The starting design was an antibody Fv, modelled with its heavy-chain loops lying across strands and adjoining loops of urease subunit beta from Blochmanniella pennsylvanica. Nothing was measured experimentally; all structures and binding outcomes were computed predictions.

Target sequence: MIPGEFYISHGNIELNVGRQQVLVTIINTGDRPIQIGSHFHFYEVNSALKFNRVITRGFRLNIPSGTAIRFEPGQFRTVELVKYAGACKIYGFCKAIMGKLD

Starting design: VH: EVQLVESGAEVKKPGSSVKVSCKASGDIDDPYAFSWVRQAPGQGLEWMGGIITVRGKANYAQKFQGRVTITADESTSTAYMELSSLRSEDTAVYYCARARPVPVRGGKFMVVMDVWGQGTTVTVSS VL: QSALTQPASVSGSLGQSVTISCTGSSSDVGRYDYVSWYQQHPGKAPNLMIYDTKRSSGVSNRFSGSKSGNTASLTISGLQAEDEADYYCSSSLGSITLVFGGGTKLTVL

The two are predicted to dock like this:
């Protein structure tokens, strides 16, 4: 589990927890379109999408709920990800966090 | 910090080929592409082609299709551009550049060349 | 032939402003929505200055980019001697395929 885990609001523990965002460069190395919904854990998306996957643990696409991005074959683009609410739990919490509230 | 270092200058005869290398160094965790851009004396910049290293498939400008071959070796972070059937008008400086997508207005993206090699002068003399 | 049209040259006096235009073909819908700008001093490699309306890292705020219709503009305010260089606009034609304008020589008077 994880020191990078989930932030759960415990009264005011969420006061200083912001939703982290990250930009990721993606290449669809496959020959077919790949569609990723707003809720899907980006770390686990189709392996034909190549990117710095390790940093995406606990993140999803920063797009409106219920929408999706379609990655065309050979598409070379950037996307913005957002950490799941409460995804940063560590012993207290999130960046710090959990390994580090510390 | 990413740096690109190209191979040294070349003097070639018409009808021969030249192969220019470009080695990337530095901390590169994201997918990236190499672009090749040439500039003849007194002329503008001309995109020749490029390759996304992890994909391995090159794209070429129509003008160079059939004469240029671009390859990459991901394990050494090196790209190669080979131009065949050289003519005197191929005398130019050949640049490599790192190409990657960047965010722009409206939640969109565009590809830019944000790191450039020093250029390789190729002289084709008859 | 370039699909991005730039003037061959522009000039301006020290301390003043200059604007360099880059116009895409109106028949290429969507292909030139975003334009990047490169500066090249003689004997040197090009350097990315602007992409769309954003400055590349380390670029002076005297440089700004804008776009209206099919025409992108690079504006350089407070001209300095070192701004004398060639300037190229560029755009993407899909994936990693790029195109350059013909270039504009800026002379600082």
């Amino acid at each position: 589990m994880i020191p990078g885990e989930f932030y759960i609001s415990h009264g005011n523990i969420e006061l200083n927890v912001g939703r982290q965002q990250v930009l990721v460069t993606i290449i669809n190395t496959g020959d077919r379109p790949i569609q990723i919904g707003s809720h899907f854990h980006f770390y686990e998306v189709n392996s034909a999408l190549k990117f710095n996957r390790v940093i995406t643990r606990g993140f999803r696409l920063n797009i409106p709920s219920g929408t999706a991005i379609r990655f065309e074959p050979g598409q070379f683009r950037t996307v913005e990800l957002v950490k799941y609410a409460g995804a940063c739990k560590i012993y207290g919490f999130c960046k710090a966090i959990m390994g580090k509230l510390d | 910090e990413v740096q690109l270092v190209e191979s040294g200058a070349e003097v070639k005869k018409p009808g021969s080929s030249v192969k220019v290398s470009c080695k990337a160094s530095g901390d590169i965790d994201d997918p990236y592409a190499f672009s090749w851009v040439r500039q003849a004396p007194g002329q503008g910049l001309e995109w020749m082609g490029g390759i996304i290293t992890v994909r391995g498939k090159a794209n070429y400008a129509q003008k160079f299709q059939g004469r240029v071959t671009i390859t990459a070796d991901e394990s050494t972070s090196t790209a190669y551009m080979e131009l065949s059937s050289l003519r005197s008008e191929d005398t130019a400086v050949y640049y490599c550049a790192r190409a990657r997508p960047v965010p722009v207005r409206g939640g969109k993206f565009m590809v830019v060349m944000d790191v450039w090699g020093q250029g390789t002068t190729v002289t084709v003399s008859s | 032939q370039s699909a991005l049209t730039q003037p061959a040259s522009v000039s301006g006096s020290l301390g003043q402003s200059v604007t360099i235009s880059c116009t895409g073909s109106s028949s290429d819908v969507g292909r030139y929505d975003y334009v990047s700008w490169y500066q090249q001093h003689p004997g040197k490699a090009p350097n990315l200055m602007i992409y769309d309306t954003k400055r590349s890292s380390g670029v002076s705020n005297r440089f700004s980019g804008s776009k209206s219709g099919n025409t992108a503009s690079l504006t350089i305010s407070g001209l300095q001697a070192e701004d004398e260089a060639d300037y190229y606009c560029s755009s993407s034609l899909g994936s990693i395929t790029l195109v350059f304008g013909g270039g504009t020589k800026l002379t600082v008077l």

Numbering ran sequentially along each chain, with binder residues marked heavy or light. Heavy P31 rested on target T25, I27 and F51, while heavy A33, I52 and P101 and light I96 gathered around target F76. Heavy R55 reached target G74, and heavy F109 lay against target R77.

In trial 1, with heavy F109N in place, the target was predicted to be engaged better than by the starting design. In CDR-H3, asparagine kept phenylalanine's contact with target R77, reached target T78 and hydrogen-bonded to its backbone. The heavy P101 backbone also bonded to that threonine. A small amide apparently suited this strand, and the design became the baseline.

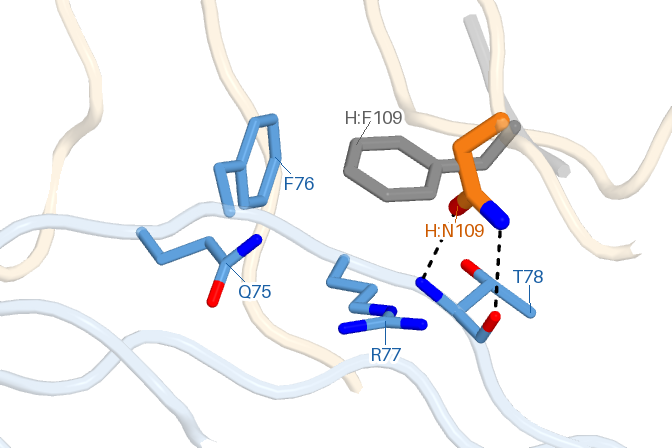
Heavy F109N beside target Q75, F76, R77 and T78, with the old side chain gray, the new orange and target residues blue. Here and below, any dashes link polar atoms that lie close in one sampled model; the text counts only contacts that most of the models share.

Computationally, the trial 2 binder carrying heavy R55L bound comparably to the baseline. This CDR-H2 position exchanged contact with target G74 and a hydrogen bond to the target N28 backbone for packing against target I27 and T29. The trade seemed even, and it was not kept.

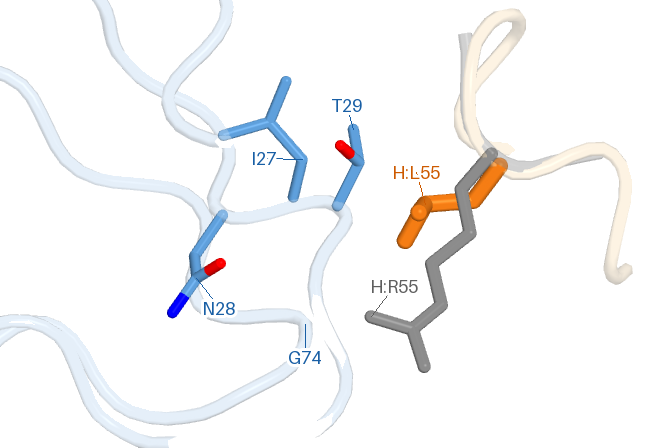
Heavy R55L near target I27, N28, T29 and G74, with the old binder overlaid on the new pose.

Bearing heavy Y32M, heavy N109P and light S56A, the trial 3 binder was predicted to bind less strongly. Heavy P109 still met target R77 but lost the bond to the target T78 backbone, as proline has no hydrogen to donate. That was a plausible cause, though not isolated. The baseline stood.

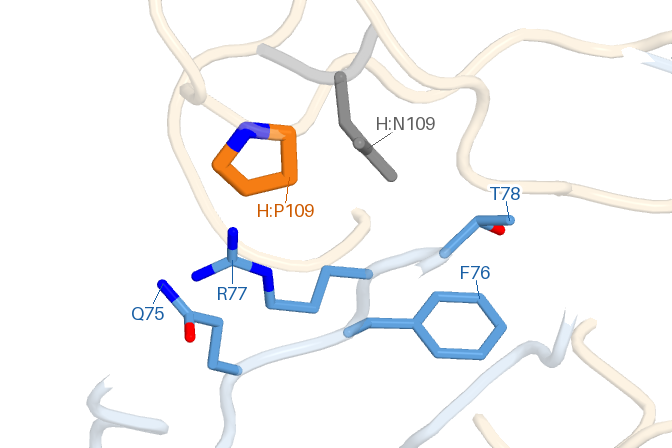
Heavy N109P beside target F76, R77 and T78.

Following heavy V104L in trial 4, predicted binding was about as strong as before. Neither side chain at this CDR-H3 position held contact with the target, so the extra carbon presumably had nothing to cover. Valine stayed.

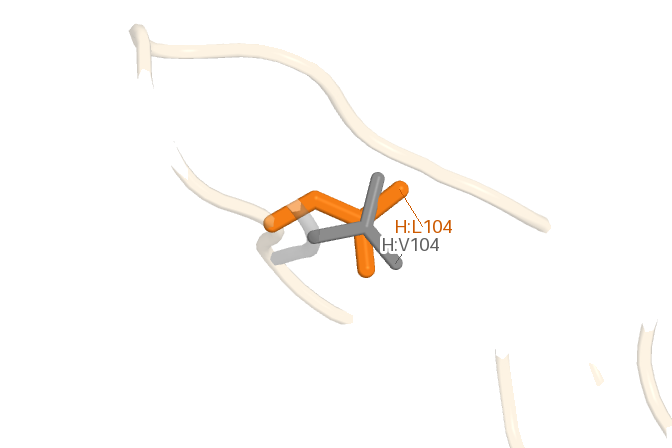
Heavy V104L, with no target residue near enough to draw.

With heavy R55L, R100H and P103L in place, trial 5 gave slightly better modelled engagement. Heavy L55 spread over target I27, T29 and G74. Heavy H100 settled against target T25, where arginine had only grazed target F76, and heavy L103 kept proline's contact with target T78. Since heavy R55L alone had been neutral, the gain seemed to need at least one companion. All three entered the baseline.

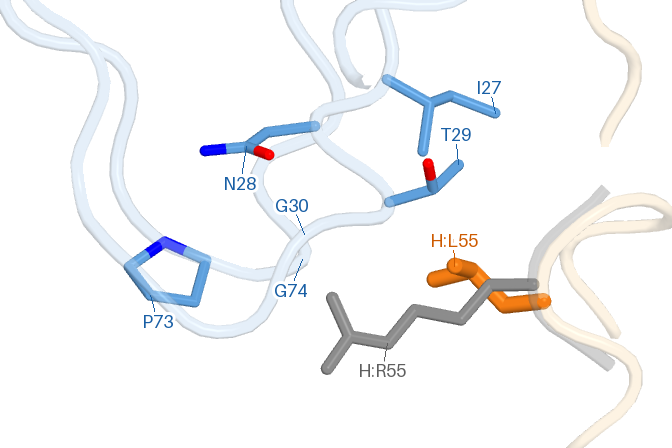
Heavy R55L among target I27, N28, T29 and G74.

Computationally, the trial 6 binder carrying heavy D29S, D30E and A99L with light S95K matched the baseline. In CDR-H1, heavy S29 hydrogen-bonded to target N52, which aspartate had simply leaned on, and the longer heavy E30 bonded to the side chain and backbone of target T25. Light I96 lost its packing on target F76, perhaps offsetting this. The set was dropped.

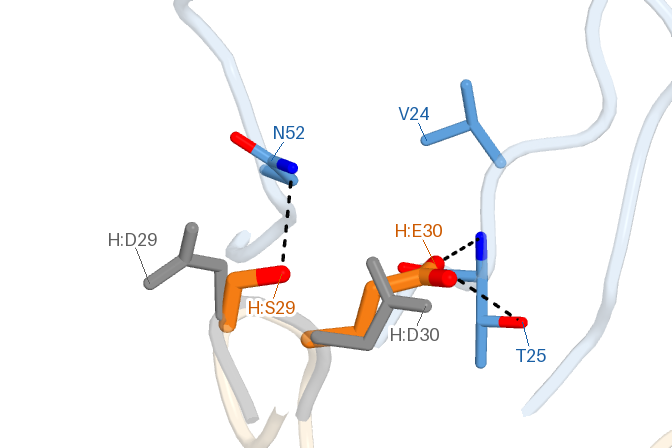
Heavy D30E and D29S beside target V24, T25 and N52.

Bearing heavy D30E, heavy T53A and light I96V, the trial 7 binder had essentially unchanged predicted strength. Glutamate again bonded to target T25, the shorter light V96 fell away from target F76, and heavy position 53 remained out of contact. None was adopted.

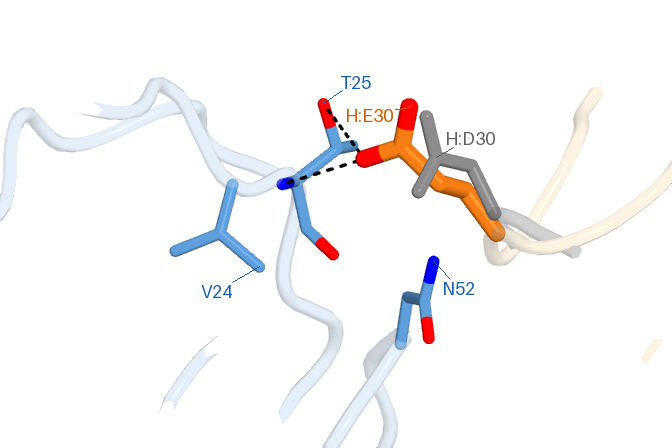
Heavy D30E beside target V24, T25 and N52.

Following heavy L55V, A99M and N109K in trial 8, predicted binding was far weaker. The binder could not be placed reliably, so its contacts offered no explanation. Losing asparagine's bond to target T78 was one possibility. The baseline was retained.

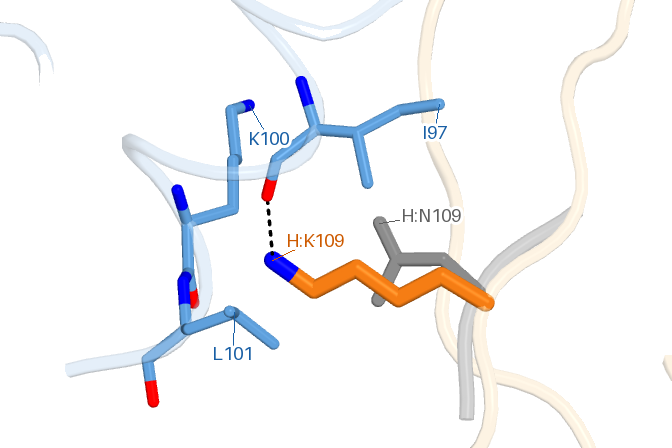
Heavy N109K near target I97, K100 and L101, with the old binder overlaid on the new pose.

With heavy A99L alone in trial 9, the modelled target was engaged about as well as by the baseline. Leucine, like alanine, only brushed target F76 from CDR-H3, and light I96 loosened from that ring. The replacement was set aside.

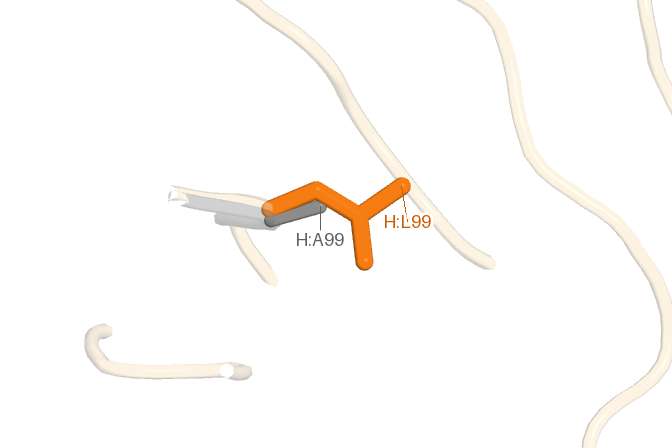
Heavy A99L, with no target residue close enough to show.

Computationally, the trial 10 binder carrying heavy P31H, A33L, I52F and L55S bound far less favorably and was discarded. The original residues had covered the patch around target I27 and F76. Enlarging three of them may have crowded it, but no dependable placement emerged to confirm this.

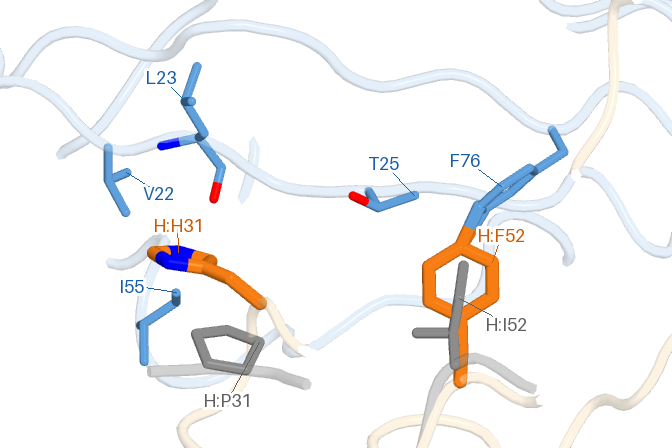
Heavy P31H and I52F near target L23, T25 and F76, with the old binder overlaid on the new pose.

Bearing heavy P31K, Y32I, I52L and V54S, the trial 11 binder was expected to bind less strongly. Heavy K31 left proline's seat on target T25, I27 and F51, heavy L52 lost target I27, and heavy S54 only skimmed the surface valine had covered. Heavy I32 moved onto target T25, I27 and F76, apparently without making up the lost nonpolar packing. The baseline stood.

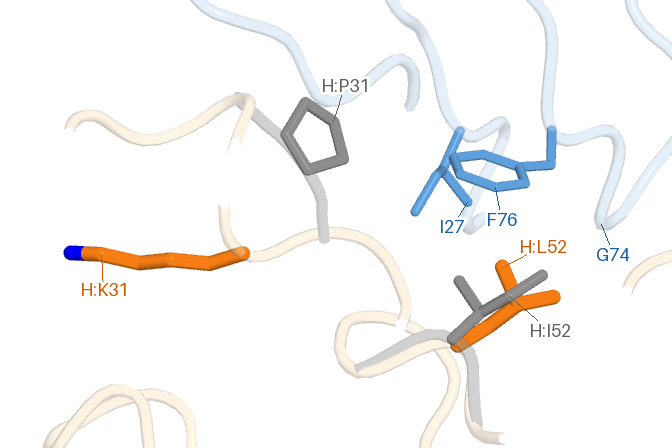
Heavy P31K and I52L near target I27, G74 and F76, with the old binder overlaid on the new pose.

Following heavy D29S, D30E, A99L and V111I in trial 12, predicted binding was slightly stronger. The hydrogen bonds to target N52 and T25 seen in trial 6 returned, and heavy I111 grazed target F76, where valine had made no lasting contact. This design differed from that neutral one only in having heavy V111I and lacking light S95K, so the bonds alone did not explain the gain. It became the baseline.

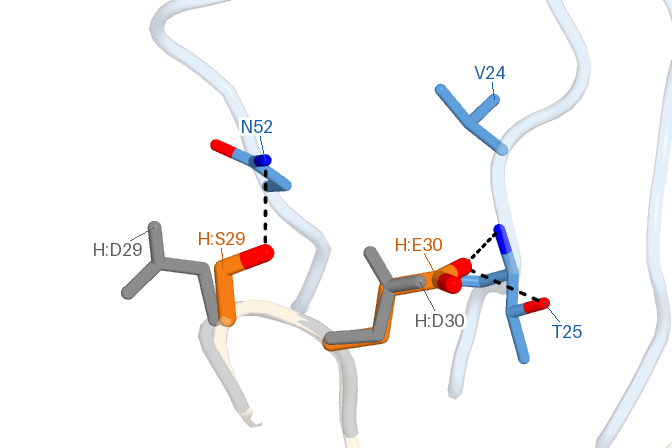
Heavy D30E and D29S with target V24, T25 and N52.

With heavy V102M, heavy G107N and light K54T in place, trial 13 gave modelled engagement level with the baseline. The heavy N107 backbone bonded to target R77, which glycine had scarcely reached, while heavy E30 lost its bond to the target T25 backbone. The other replacements stayed off the target, and none of the three was kept.

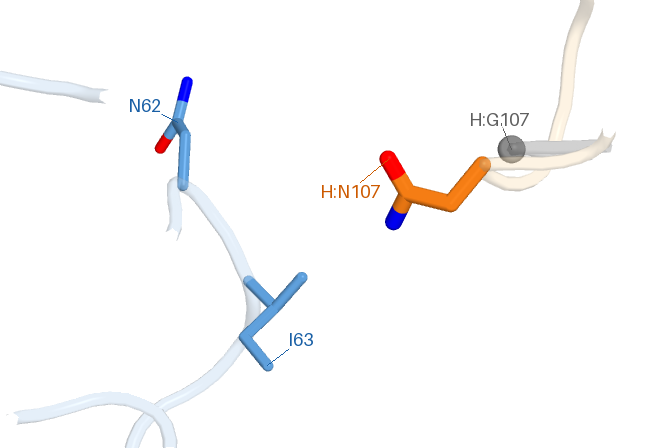
Heavy G107N near target N62 and I63.

Computationally, the trial 14 binder carrying only heavy G107N bound comparably to the baseline. The backbone bond from CDR-H3 to target R77 formed again, now without losses elsewhere. It may merely have replaced bonding to water. Glycine stayed.

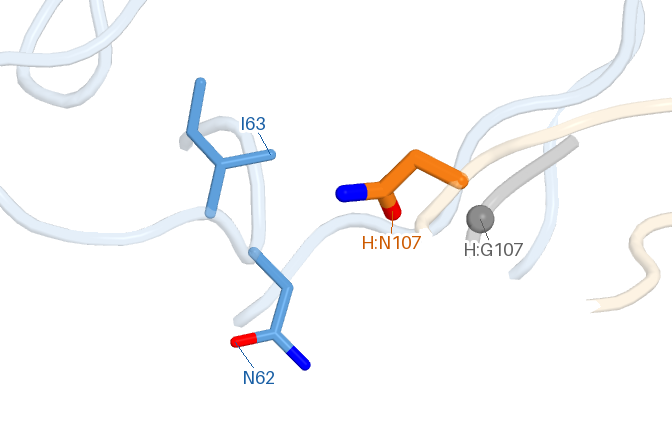
Heavy G107N alongside target N62 and I63.

Bearing heavy E30I, A33K and L55S with light I96V, the trial 15 binder was predicted to bind far less strongly. Heavy I30 touched target T25 and F76 but could not make glutamate's hydrogen bonds, and heavy S55 gave up leucine's packing. Heavy K33 brought a charged side chain against target F76, while heavy P31 slipped off target T25 and F51. Any of these could have contributed, and the set was discarded.

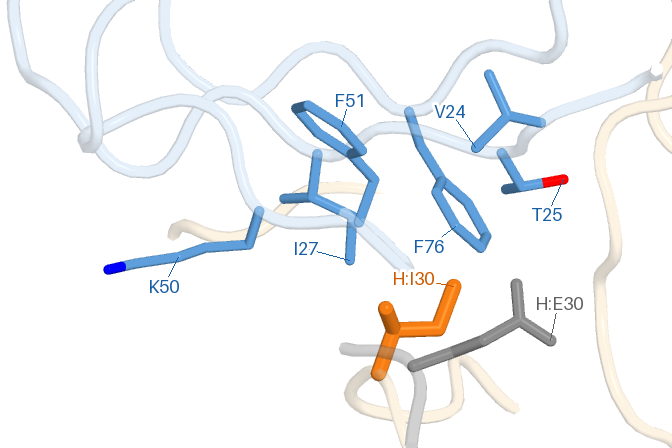
Heavy E30I among target T25, I27, F51 and F76.

Following heavy P31F, A33F, I52F and L55H in trial 16, predicted binding was probably weaker. Heavy F33 and F52 preserved their predecessors' contacts, but heavy F31 left the target and heavy H55 held only target T29. Heavy Y32 moved onto target T25 and I27, suggesting that the loop had rearranged around the larger rings. The baseline did not change.

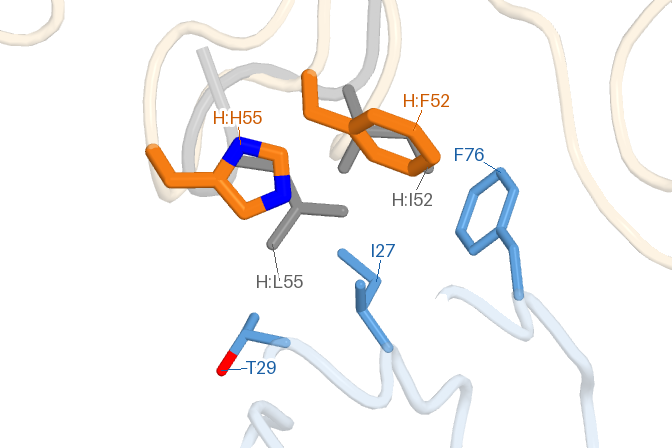
Heavy L55H and I52F near target I27, T29 and F76, with the old binder overlaid on the new pose.

The best design was that of trial 12, predicted to bind far better than the start through a confidently modelled interface. It carried heavy D29S, D30E, R55L, A99L, R100H, P103L, F109N and V111I.

Final design: VH: EVQLVESGAEVKKPGSSVKVSCKASGDISEPYAFSWVRQAPGQGLEWMGGIITVLGKANYAQKFQGRVTITADESTSTAYMELSSLRSEDTAVYYCARLHPVLVRGGKNMIVMDVWGQGTTVTVSS VL: QSALTQPASVSGSLGQSVTISCTGSSSDVGRYDYVSWYQQHPGKAPNLMIYDTKRSSGVSNRFSGSKSGNTASLTISGLQAEDEADYYCSSSLGSITLVFGGGTKLTVL

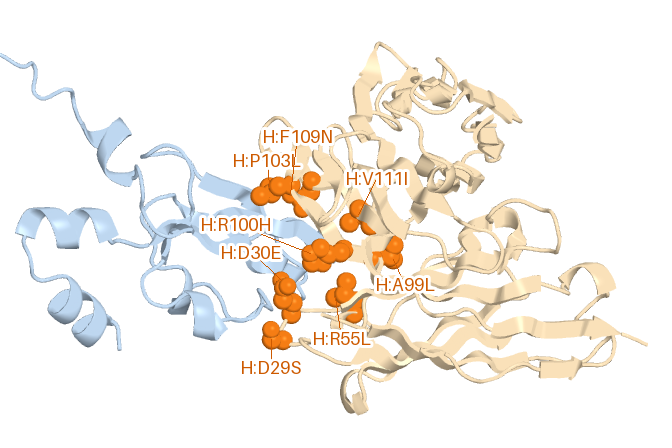
The whole final complex, with the target pale blue, the binder pale orange and side chains changed from the start as orange spheres.

The predictions favored compact nonpolar side chains over the patch around target I27 and F76, supplied by heavy P31, A33, I52, V54, L55 and P101. Beside it they favored hydrogen-bonding partners, most clearly heavy N109 facing the target T78 backbone, the only replacement that helped alone. Heavy S29 facing target N52, and heavy E30 and H100 facing target T25, were supported only within groups that gave slight gains.

The predictions disfavored sets that put proline or lysine at heavy 109, removed heavy P31, or brought bulky, charged or small polar residues onto the nonpolar patch, although none of those effects was isolated. Enlarging a side chain that missed the target, or simply adding a hydrogen bond, was not enough to improve predicted binding.